Client: A glutamate sits on one strand of this site, between a methionine and an arginine. The target is a cupin from Cytophagia.

Target sequence: MIDHSEMTKGQTFDTIDIVQFGHKNIVVKSIINKPTGNLSIVAIDTGLLMERKPLPFDTYIQVLEGLAKITIGGQSHTLKQGQSIIIPARIKGILKAVIRLKVFMAIIKTGNELLSPEVHLHTVCITENKKASHF

Starting minibinder, 70 residues: QEIVEAIKLKDENGNAYYQVELNGQKAKIYYQYADPNSKNPPDGLFFFIPLDGKYDEELADAAIDAVLEQ

This is the structural model for those sequences.
Amino acid sequence: MIDHSEMTKGQTFDTIDIVQFGHKNIVVKSIINKPTGNLSIVAIDTGLLMERKPLPFDTYIQVLEGLAKITIGGQSHTLKQGQSIIIPARIKGILKAVIRLKVFMAIIKTGNELLSPEVHLHTVCITENKKASHF
Amino acid sequence: QEIVEAIKLKDENGNAYYQVELNGQKAKIYYQYADPNSKNPPDGLFFFIPLDGKYDEELADAAIDAVLEQ
């Protein structure tokens, strides 16, 4: 499930609790979602991965729970709770949940994307999965 | 290079995904793209969910690229 709506402003919340793990699924909740950037938390069940194609902005990732392997431009890193990394603009990143993983993710756009009238940031909802009846 | 099939399906909540088979192994690929109006293959975030066996990063990347060629 991907929820693009922002968290309620002016109210406290425990960041790690705003998402729950989905069985064999990935869950995303936005905290702040603006045309110039997004803050979100992502819950990734064990063995699943997220690939970031080369995008024109940096992505900051912090592990809140679990164990991650991230590959950036062919270099592999292991991240445990409390550790962070930046996927640089225009570099591919692959994040794998070695142990079911919650990450805080932040993007800040350079502004160059806003000079193109055709550029929009979209999020596709990923929710708890049941197998399709047909393959 | 050995994609047998990629089928576009919807999950229980109406979310579109691709079910793929690569080297005899099955997976689901959900996506989020940065620019819906791009003429290039969608750049964005891809969520790879293996259905059988273990995939390494190279197989996952190849499966995602195969979906983008459609």

Consultant: Structures and outcomes here are all computed: a prediction, not an assay, settles each verdict. Each variant edits the template, the best binder so far. The starting design has no reliable placement on the target, so its contacts are unknown.

Client: Is predicted binding gained or reduced with glutamate 57 to leucine and aspartate 61 to asparagine, in the binder's helix?

Consultant: Reduced. Both edits remove negative charge, which may matter, but no dependable pose shows how.

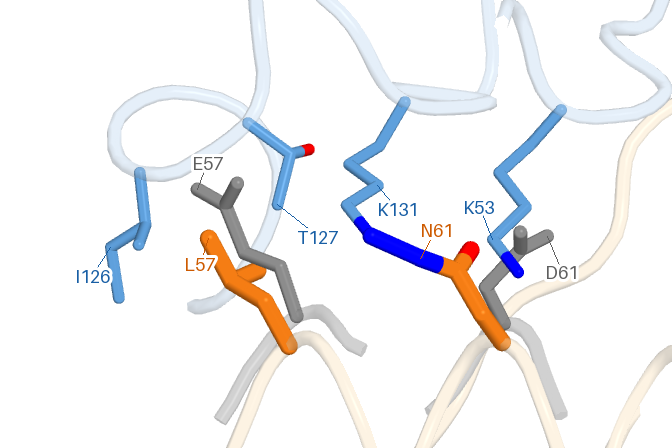
Glutamate 57 to leucine and aspartate 61 to asparagine, old binder overlaid on the new pose, with old side chains gray, new ones orange, and target Lys53, Ile126, Thr127 and Lys131 blue. Here and below, any dashes link polar atoms that lie close in one sampled model; the discussion ignores those that don't recur across predictions.

Client: Would you expect the strand edits asparagine 15 to valine and phenylalanine 46 to lysine to loosen the binder's hold?

Consultant: Yes, the predicted hold loosens. The placement stays uncertain, so contacts offer no explanation.

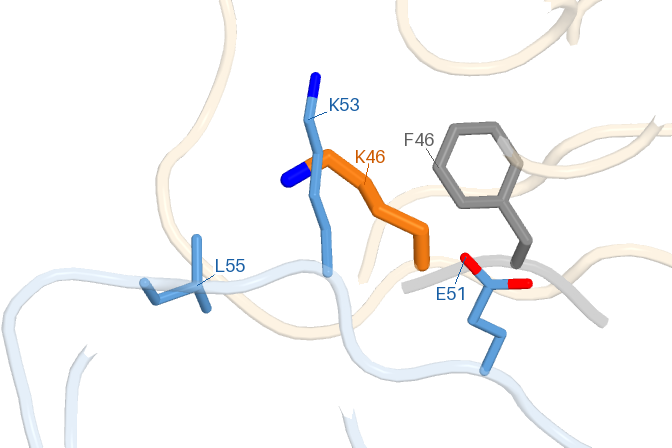
Phenylalanine 46 to lysine, with target Glu51, Lys53 and Leu55.

Client: Tell me whether asparagine 37 to histidine, in a loop, with aspartate 61 to glutamine affects binding.

Consultant: It seems to: predicted binding weakens, without a settled pose. Position 61 again loses its charge, though never as a lone edit.

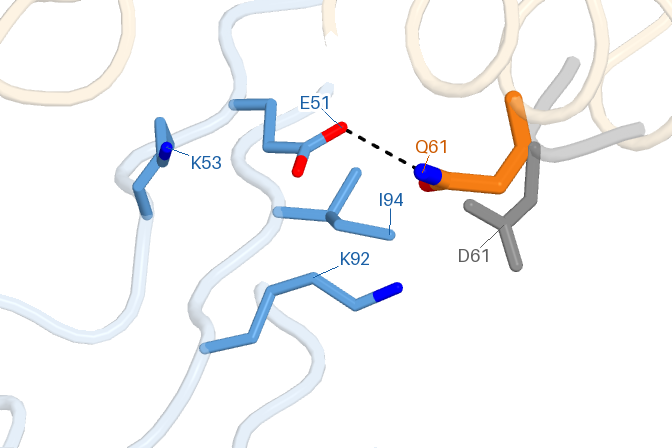
Aspartate 61 to glutamine, with target Glu51, Lys53, Lys92 and Ile94.

Client: Is binding gained or reduced with isoleucine 7 to valine and phenylalanine 46 to tryptophan, both in strands?

Consultant: Neither; it's predicted to be about unchanged, so the template stays. Binder Val7 makes no lasting contact, while Trp46 forms a backbone hydrogen bond with target Glu51, a bond that needs no particular side chain.

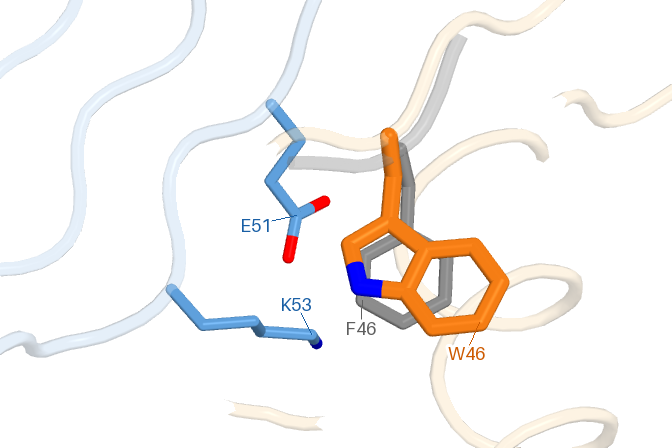
Phenylalanine 46 to tryptophan, with target Glu51 and Lys53.

Client: Would you expect the strand edits lysine 26 to isoleucine and phenylalanine 46 to arginine to loosen the hold?

Consultant: Yes, it loosens in the model, with no trustworthy pose. Position 46 may prefer an aromatic ring to a positive charge, but the accompanying edits cloud that inference.

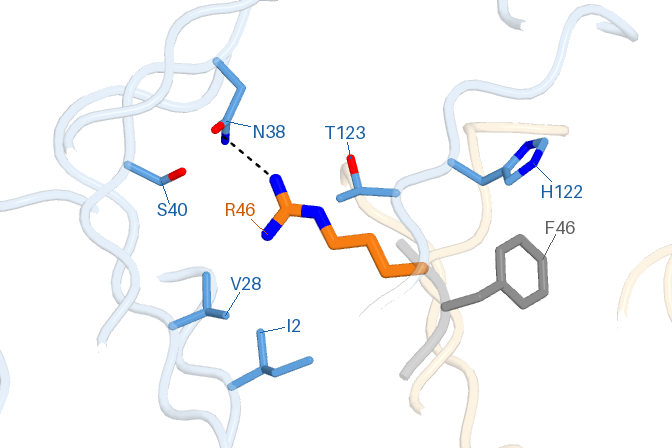
Phenylalanine 46 to arginine, old binder overlaid on the new pose, with target Ile2, Val28 and Asn38.

Client: Tell me whether glutamine 32 to histidine, in a loop, with aspartate 61 to lysine affects binding.

Consultant: It seems to: computed binding weakens. The pose is unresolved, but every variant so far that removes the acid at 61 fares worse.

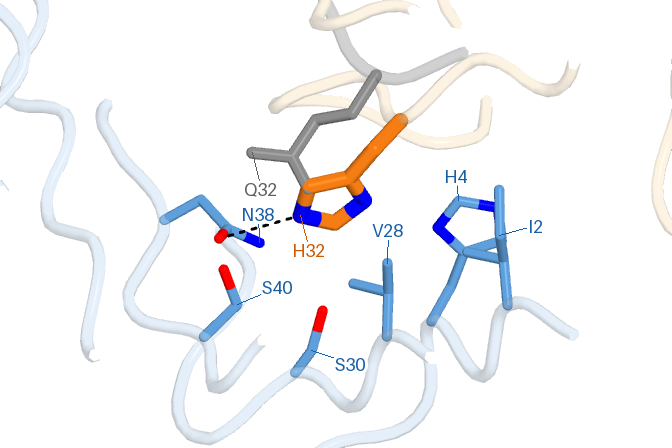
Glutamine 32 to histidine, old binder overlaid on the new pose, with target Ile2, His4 and Val28.

Client: Is binding gained or reduced with leucine 9 to lysine, in the first strand, and glutamate 57 to aspartate?

Consultant: Neither; the prediction is about the same, and the placement still unclear. Aspartate keeps the charge, which may make it tolerable.

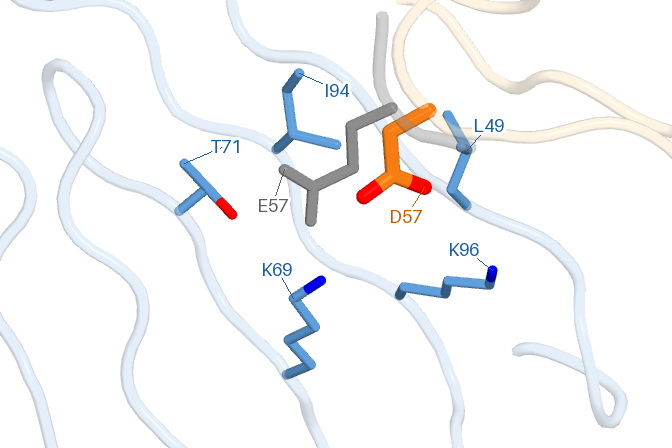
Glutamate 57 to aspartate, with target Lys69, Thr71, Ile94 and Lys96.

Client: Would you expect leucine 45 to alanine and phenylalanine 46 to methionine, in the fourth strand, to loosen the hold?

Consultant: Yes, the modelled hold loosens. Lost hydrophobic bulk is a plausible cause, with no reliable pose to confirm it.

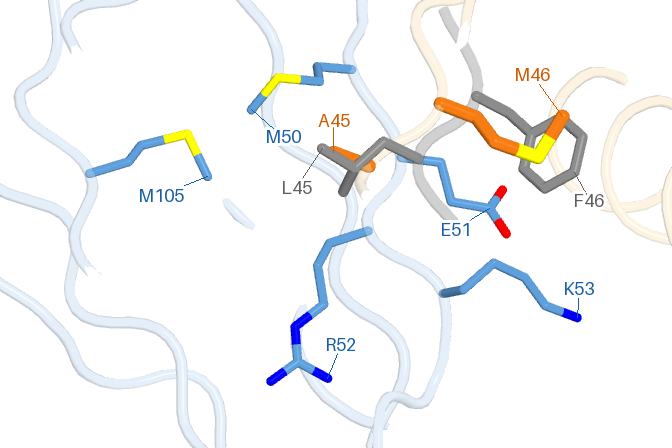
Leucine 45 to alanine and phenylalanine 46 to methionine, with target Met50, Glu51, Arg52 and Met105.

Client: Tell me whether asparagine 37 to lysine with phenylalanine 48 to isoleucine, in the fourth strand, affects binding.

Consultant: It seems to: predicted binding improves, and this becomes the template. Binder Ile48 rests against target Leu49, and their backbones hydrogen-bond, while binder Lys37 has no consistent contact. Beta-branched isoleucine favors strands and may encourage this pairing, though neither edit is tested alone.

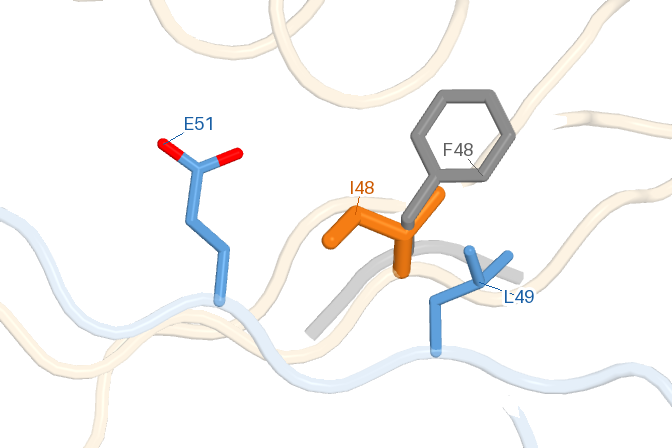
Phenylalanine 48 to isoleucine, with target Leu49 and Glu51.

Client: Binder Gln32 now lies against target Ile2 and His4, and binder Leu45 against target Met50, Arg52 and Met105. Is binding gained or reduced with glutamine 32 to asparagine and leucine 45 to isoleucine?

Consultant: Gained, by a large predicted margin, and both edits join the template. Asn32 makes a backbone hydrogen bond to target His4, Ile45 keeps the same neighbors, and binder Tyr33 gains a hydrogen bond to target Asn33. The shorter amide may seat the loop while isoleucine steadies the strand; their contributions can't be separated.

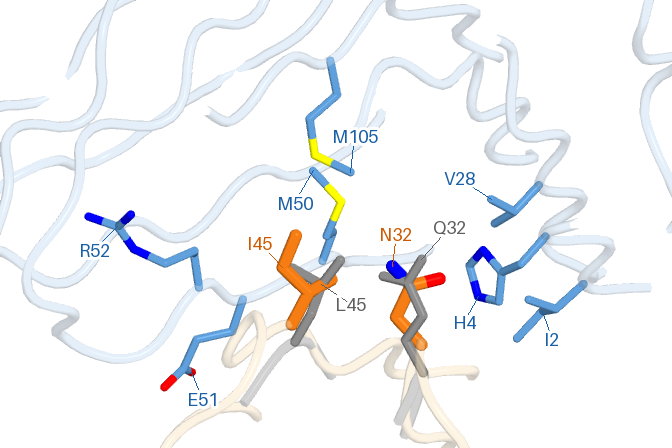
Leucine 45 to isoleucine and glutamine 32 to asparagine, with target His4, Met50, Arg52 and Met105.

Client: Binder loop residue Pro42 grazes target Leu55, Phe57 and Lys109. Binder Asp61 forms salt bridges with target Lys53 and Lys92, near the like-charged Glu51. Would you expect proline 42 to serine and aspartate 61 to glutamate to loosen the hold?

Consultant: Yes, the predicted hold loosens sharply, and the pose becomes unreliable. The loop may need proline's rigidity, or the longer acid may fit poorly between the lysines.

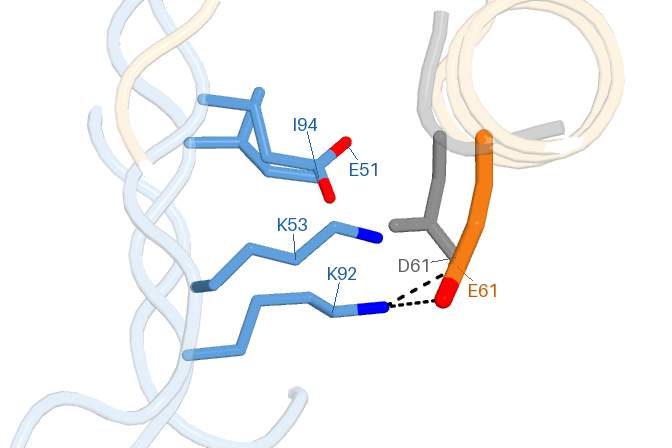
Aspartate 61 to glutamate, with target Glu51, Lys53 and Lys92.

Client: Binder Gly44, in that loop, pairs its backbone with target Lys53. Binder Glu57 forms a salt bridge with target Lys69, hydrogen-bonds to Thr71 and touches Ile94. Tell me whether glycine 44 to lysine with glutamate 57 to aspartate affects binding.

Consultant: It seems to: predicted binding weakens greatly, leaving no dependable pose. Since an earlier variant tolerates Asp57, I suspect the loop needs glycine's small size or flexibility.

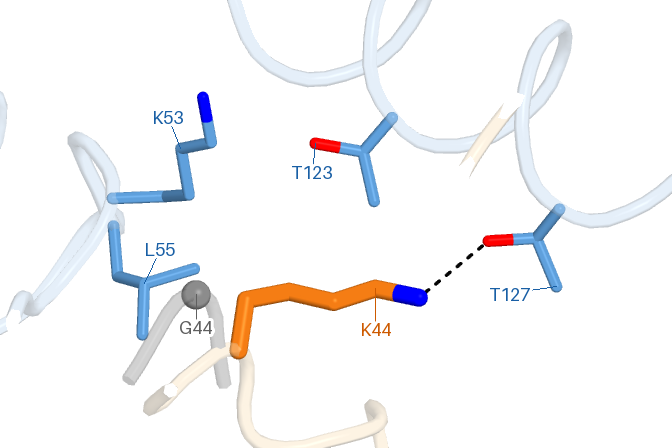
Glycine 44 to lysine, with target Lys53 and Leu55.

Client: Next to that glycine, binder Asp43 brushes target Arg52, Leu55, Phe57 and Ile107. Is binding gained or reduced with aspartate 43 to glycine and glycine 44 to alanine?

Consultant: Greatly reduced, in the prediction. Ala44 keeps the backbone bond to target Lys53 and meets Leu55, but Gly43 has no stable contact, and binder Tyr33 loses its bond to target Asn33. Even a methyl group may strain this loop, or losing aspartate may unsettle it.

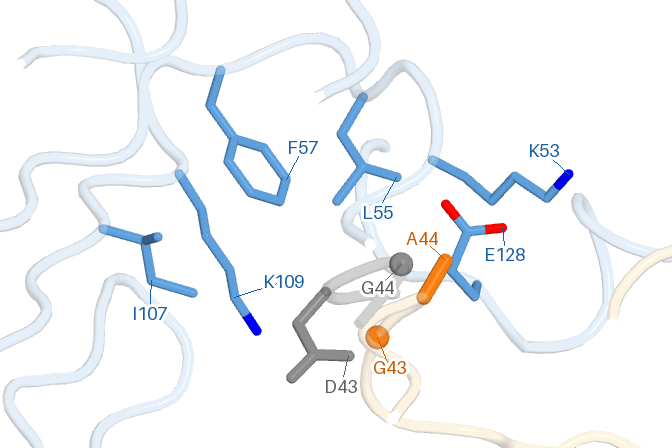
Glycine 44 to alanine and aspartate 43 to glycine, with target Lys53, Leu55, Phe57 and Ile107.

Client: Binder Asn32 bonds to target His4, and binder Glu57 to target Lys69 and Thr71. Would you expect asparagine 32 to glutamine and glutamate 57 to aspartate to loosen the hold?

Consultant: Yes, the modelled hold loosens greatly, and the placement turns uncertain. That suggests the shorter amide at 32 matters, although Asp57 may share the blame.

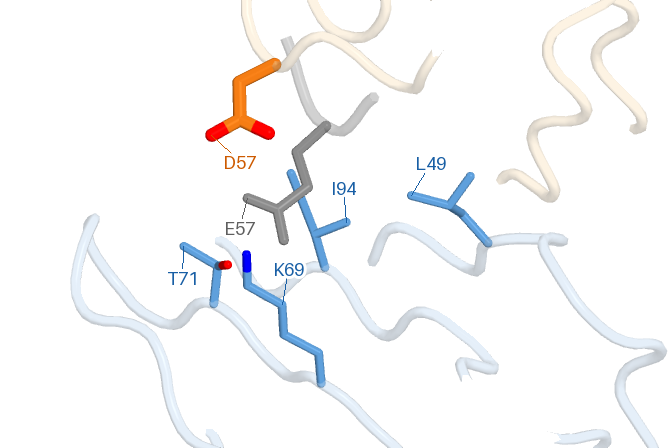
Glutamate 57 to aspartate, with target Leu49, Lys69 and Thr71.

Client: Binder Glu57 has those same partners, and along the helix Ile64 leans on target Glu51 and Lys53. Tell me whether glutamate 57 to glutamine with isoleucine 64 to leucine affects binding.

Consultant: It seems to: predicted binding weakens. Gln57 keeps target Thr71 and Ile94 but loses the Lys69 salt bridge. Leu64 touches only target Glu51, and binder Asp61 loses its bridge to target Lys53. The lost charge pairs probably outweigh new contacts from binder Pro42, Asp43 and Pro50.

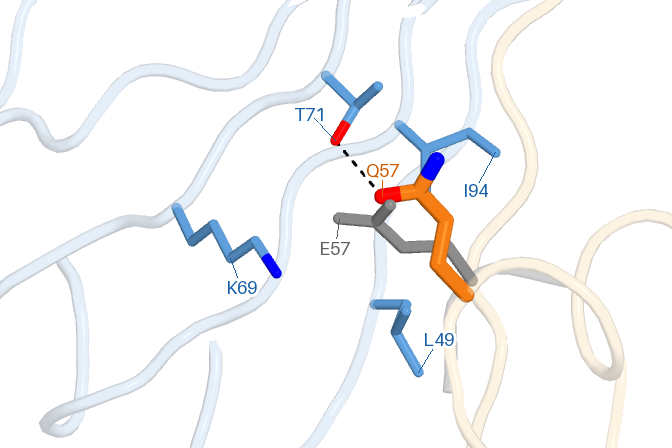
Glutamate 57 to glutamine, with target Lys69, Thr71 and Ile94.

Client: Binder Lys54, in a loop, has no regular partner, and Ile64 still meets target Glu51 and Lys53. Is binding gained or reduced with lysine 54 to glutamate and isoleucine 64 to valine?

Consultant: Gained, in the model, and both edits enter the template. Glu54 just reaches target Lys96, and Val64 keeps isoleucine's partners. Binder Glu57, Ala60 and Asp61 settle against target Lys69, Leu49 and Ile94 respectively, though the bond to target Thr71 goes. Smaller valine may let the helix sit closer, and an acid should suit the nearby lysine.

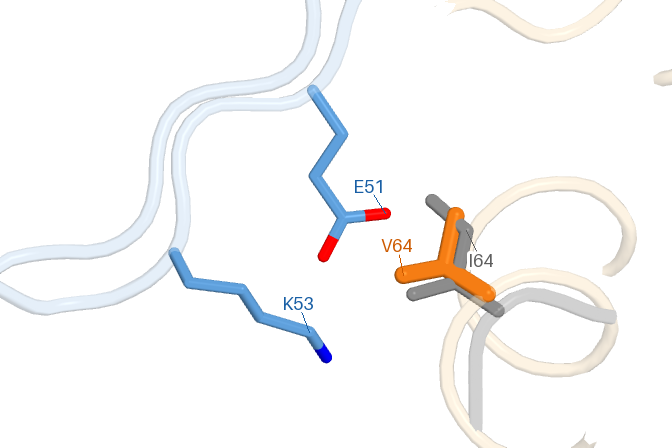
Isoleucine 64 to valine, with target Glu51 and Lys53.

Client: Binder loop residue Ala34 makes no lasting contact, while Glu57 bridges to target Lys69 and touches Ile94. Would you expect alanine 34 to leucine and glutamate 57 to aspartate to loosen the hold?

Consultant: No, the predicted hold is about unchanged, and the template stays. Asp57 keeps those partners and bonds to target Thr71, and Leu34 makes a backbone hydrogen bond to target His4. The pose shifts, adding contacts at target Ile2 and His4 but parting binder Gly44 from target Lys53 as hydrogen-bond partners. Gains and losses may cancel.

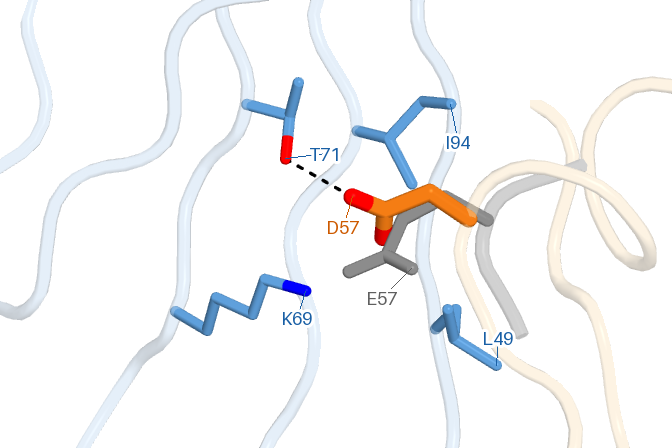
Glutamate 57 to aspartate, with target Lys69, Thr71 and Ile94.

Client: Binder Ile48 contacts target Leu49 and Met50, and binder Leu68, in the helix, skims target Lys53. Tell me whether isoleucine 48 to tyrosine with leucine 68 to isoleucine affects binding.

Consultant: It seems to: predicted binding weakens greatly. Tyr48 still pairs with target Leu49 but loses Met50, and Ile68 presses on target Lys53. Binder Phe47 and Pro50 lose target Ile2 and Leu48 respectively, and binder Asp65 nears the like charge of target Glu51. A ring at 48 may disturb the strand's fit, consistent with the original phenylalanine, though neither case isolates it.

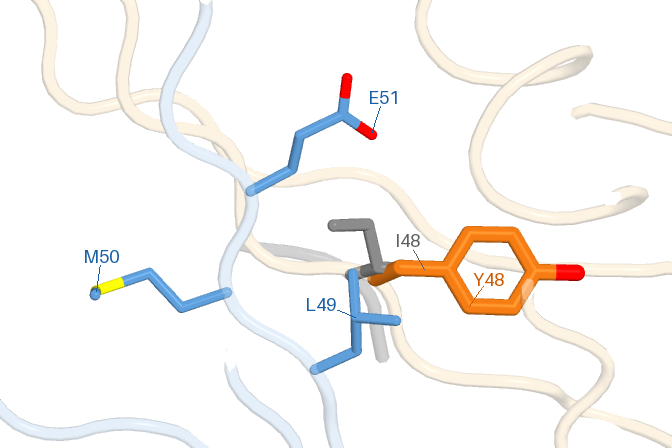
Isoleucine 48 to tyrosine, with target Leu49, Met50 and Glu51.

Client: Which design is best overall?

Consultant: The template carrying Asn32, Lys37, Ile45, Ile48, Glu54 and Val64. It is predicted to bind far better than the start, with a confidently modelled interface.

Final sequence: QEIVEAIKLKDENGNAYYQVELNGQKAKIYYNYADPKSKNPPDGIFFIIPLDGEYDEELADAAVDAVLEQ

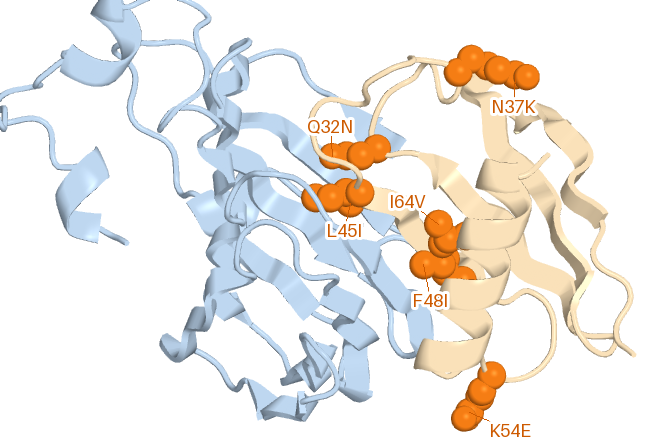
The whole final complex, target pale blue and binder pale orange, with side chains that differ from the start as orange spheres.

Client: What does this target want from a binder?

Consultant: The predictions favor strand pairing, with binder Gly44, Phe46 and Ile48 bonded to the backbones of target Lys53, Glu51 and Leu49. They favor isoleucines at 45 and 48 around target Met50, with binder Phe47 covering the hydrophobic patch of target Ile2, Ile26, Val28 and Val42. A short amide at 32 suits target His4.

On the helix, they favor acids at 57 and 61 facing target Lys69, Lys53 and Lys92, and a compact valine at 64. They disfavor neutralizing those acids, altering the loop from 42 to 44, a positive charge at 46 and a ring at 48. Because the edits all come in pairs, each single-position preference remains an inference.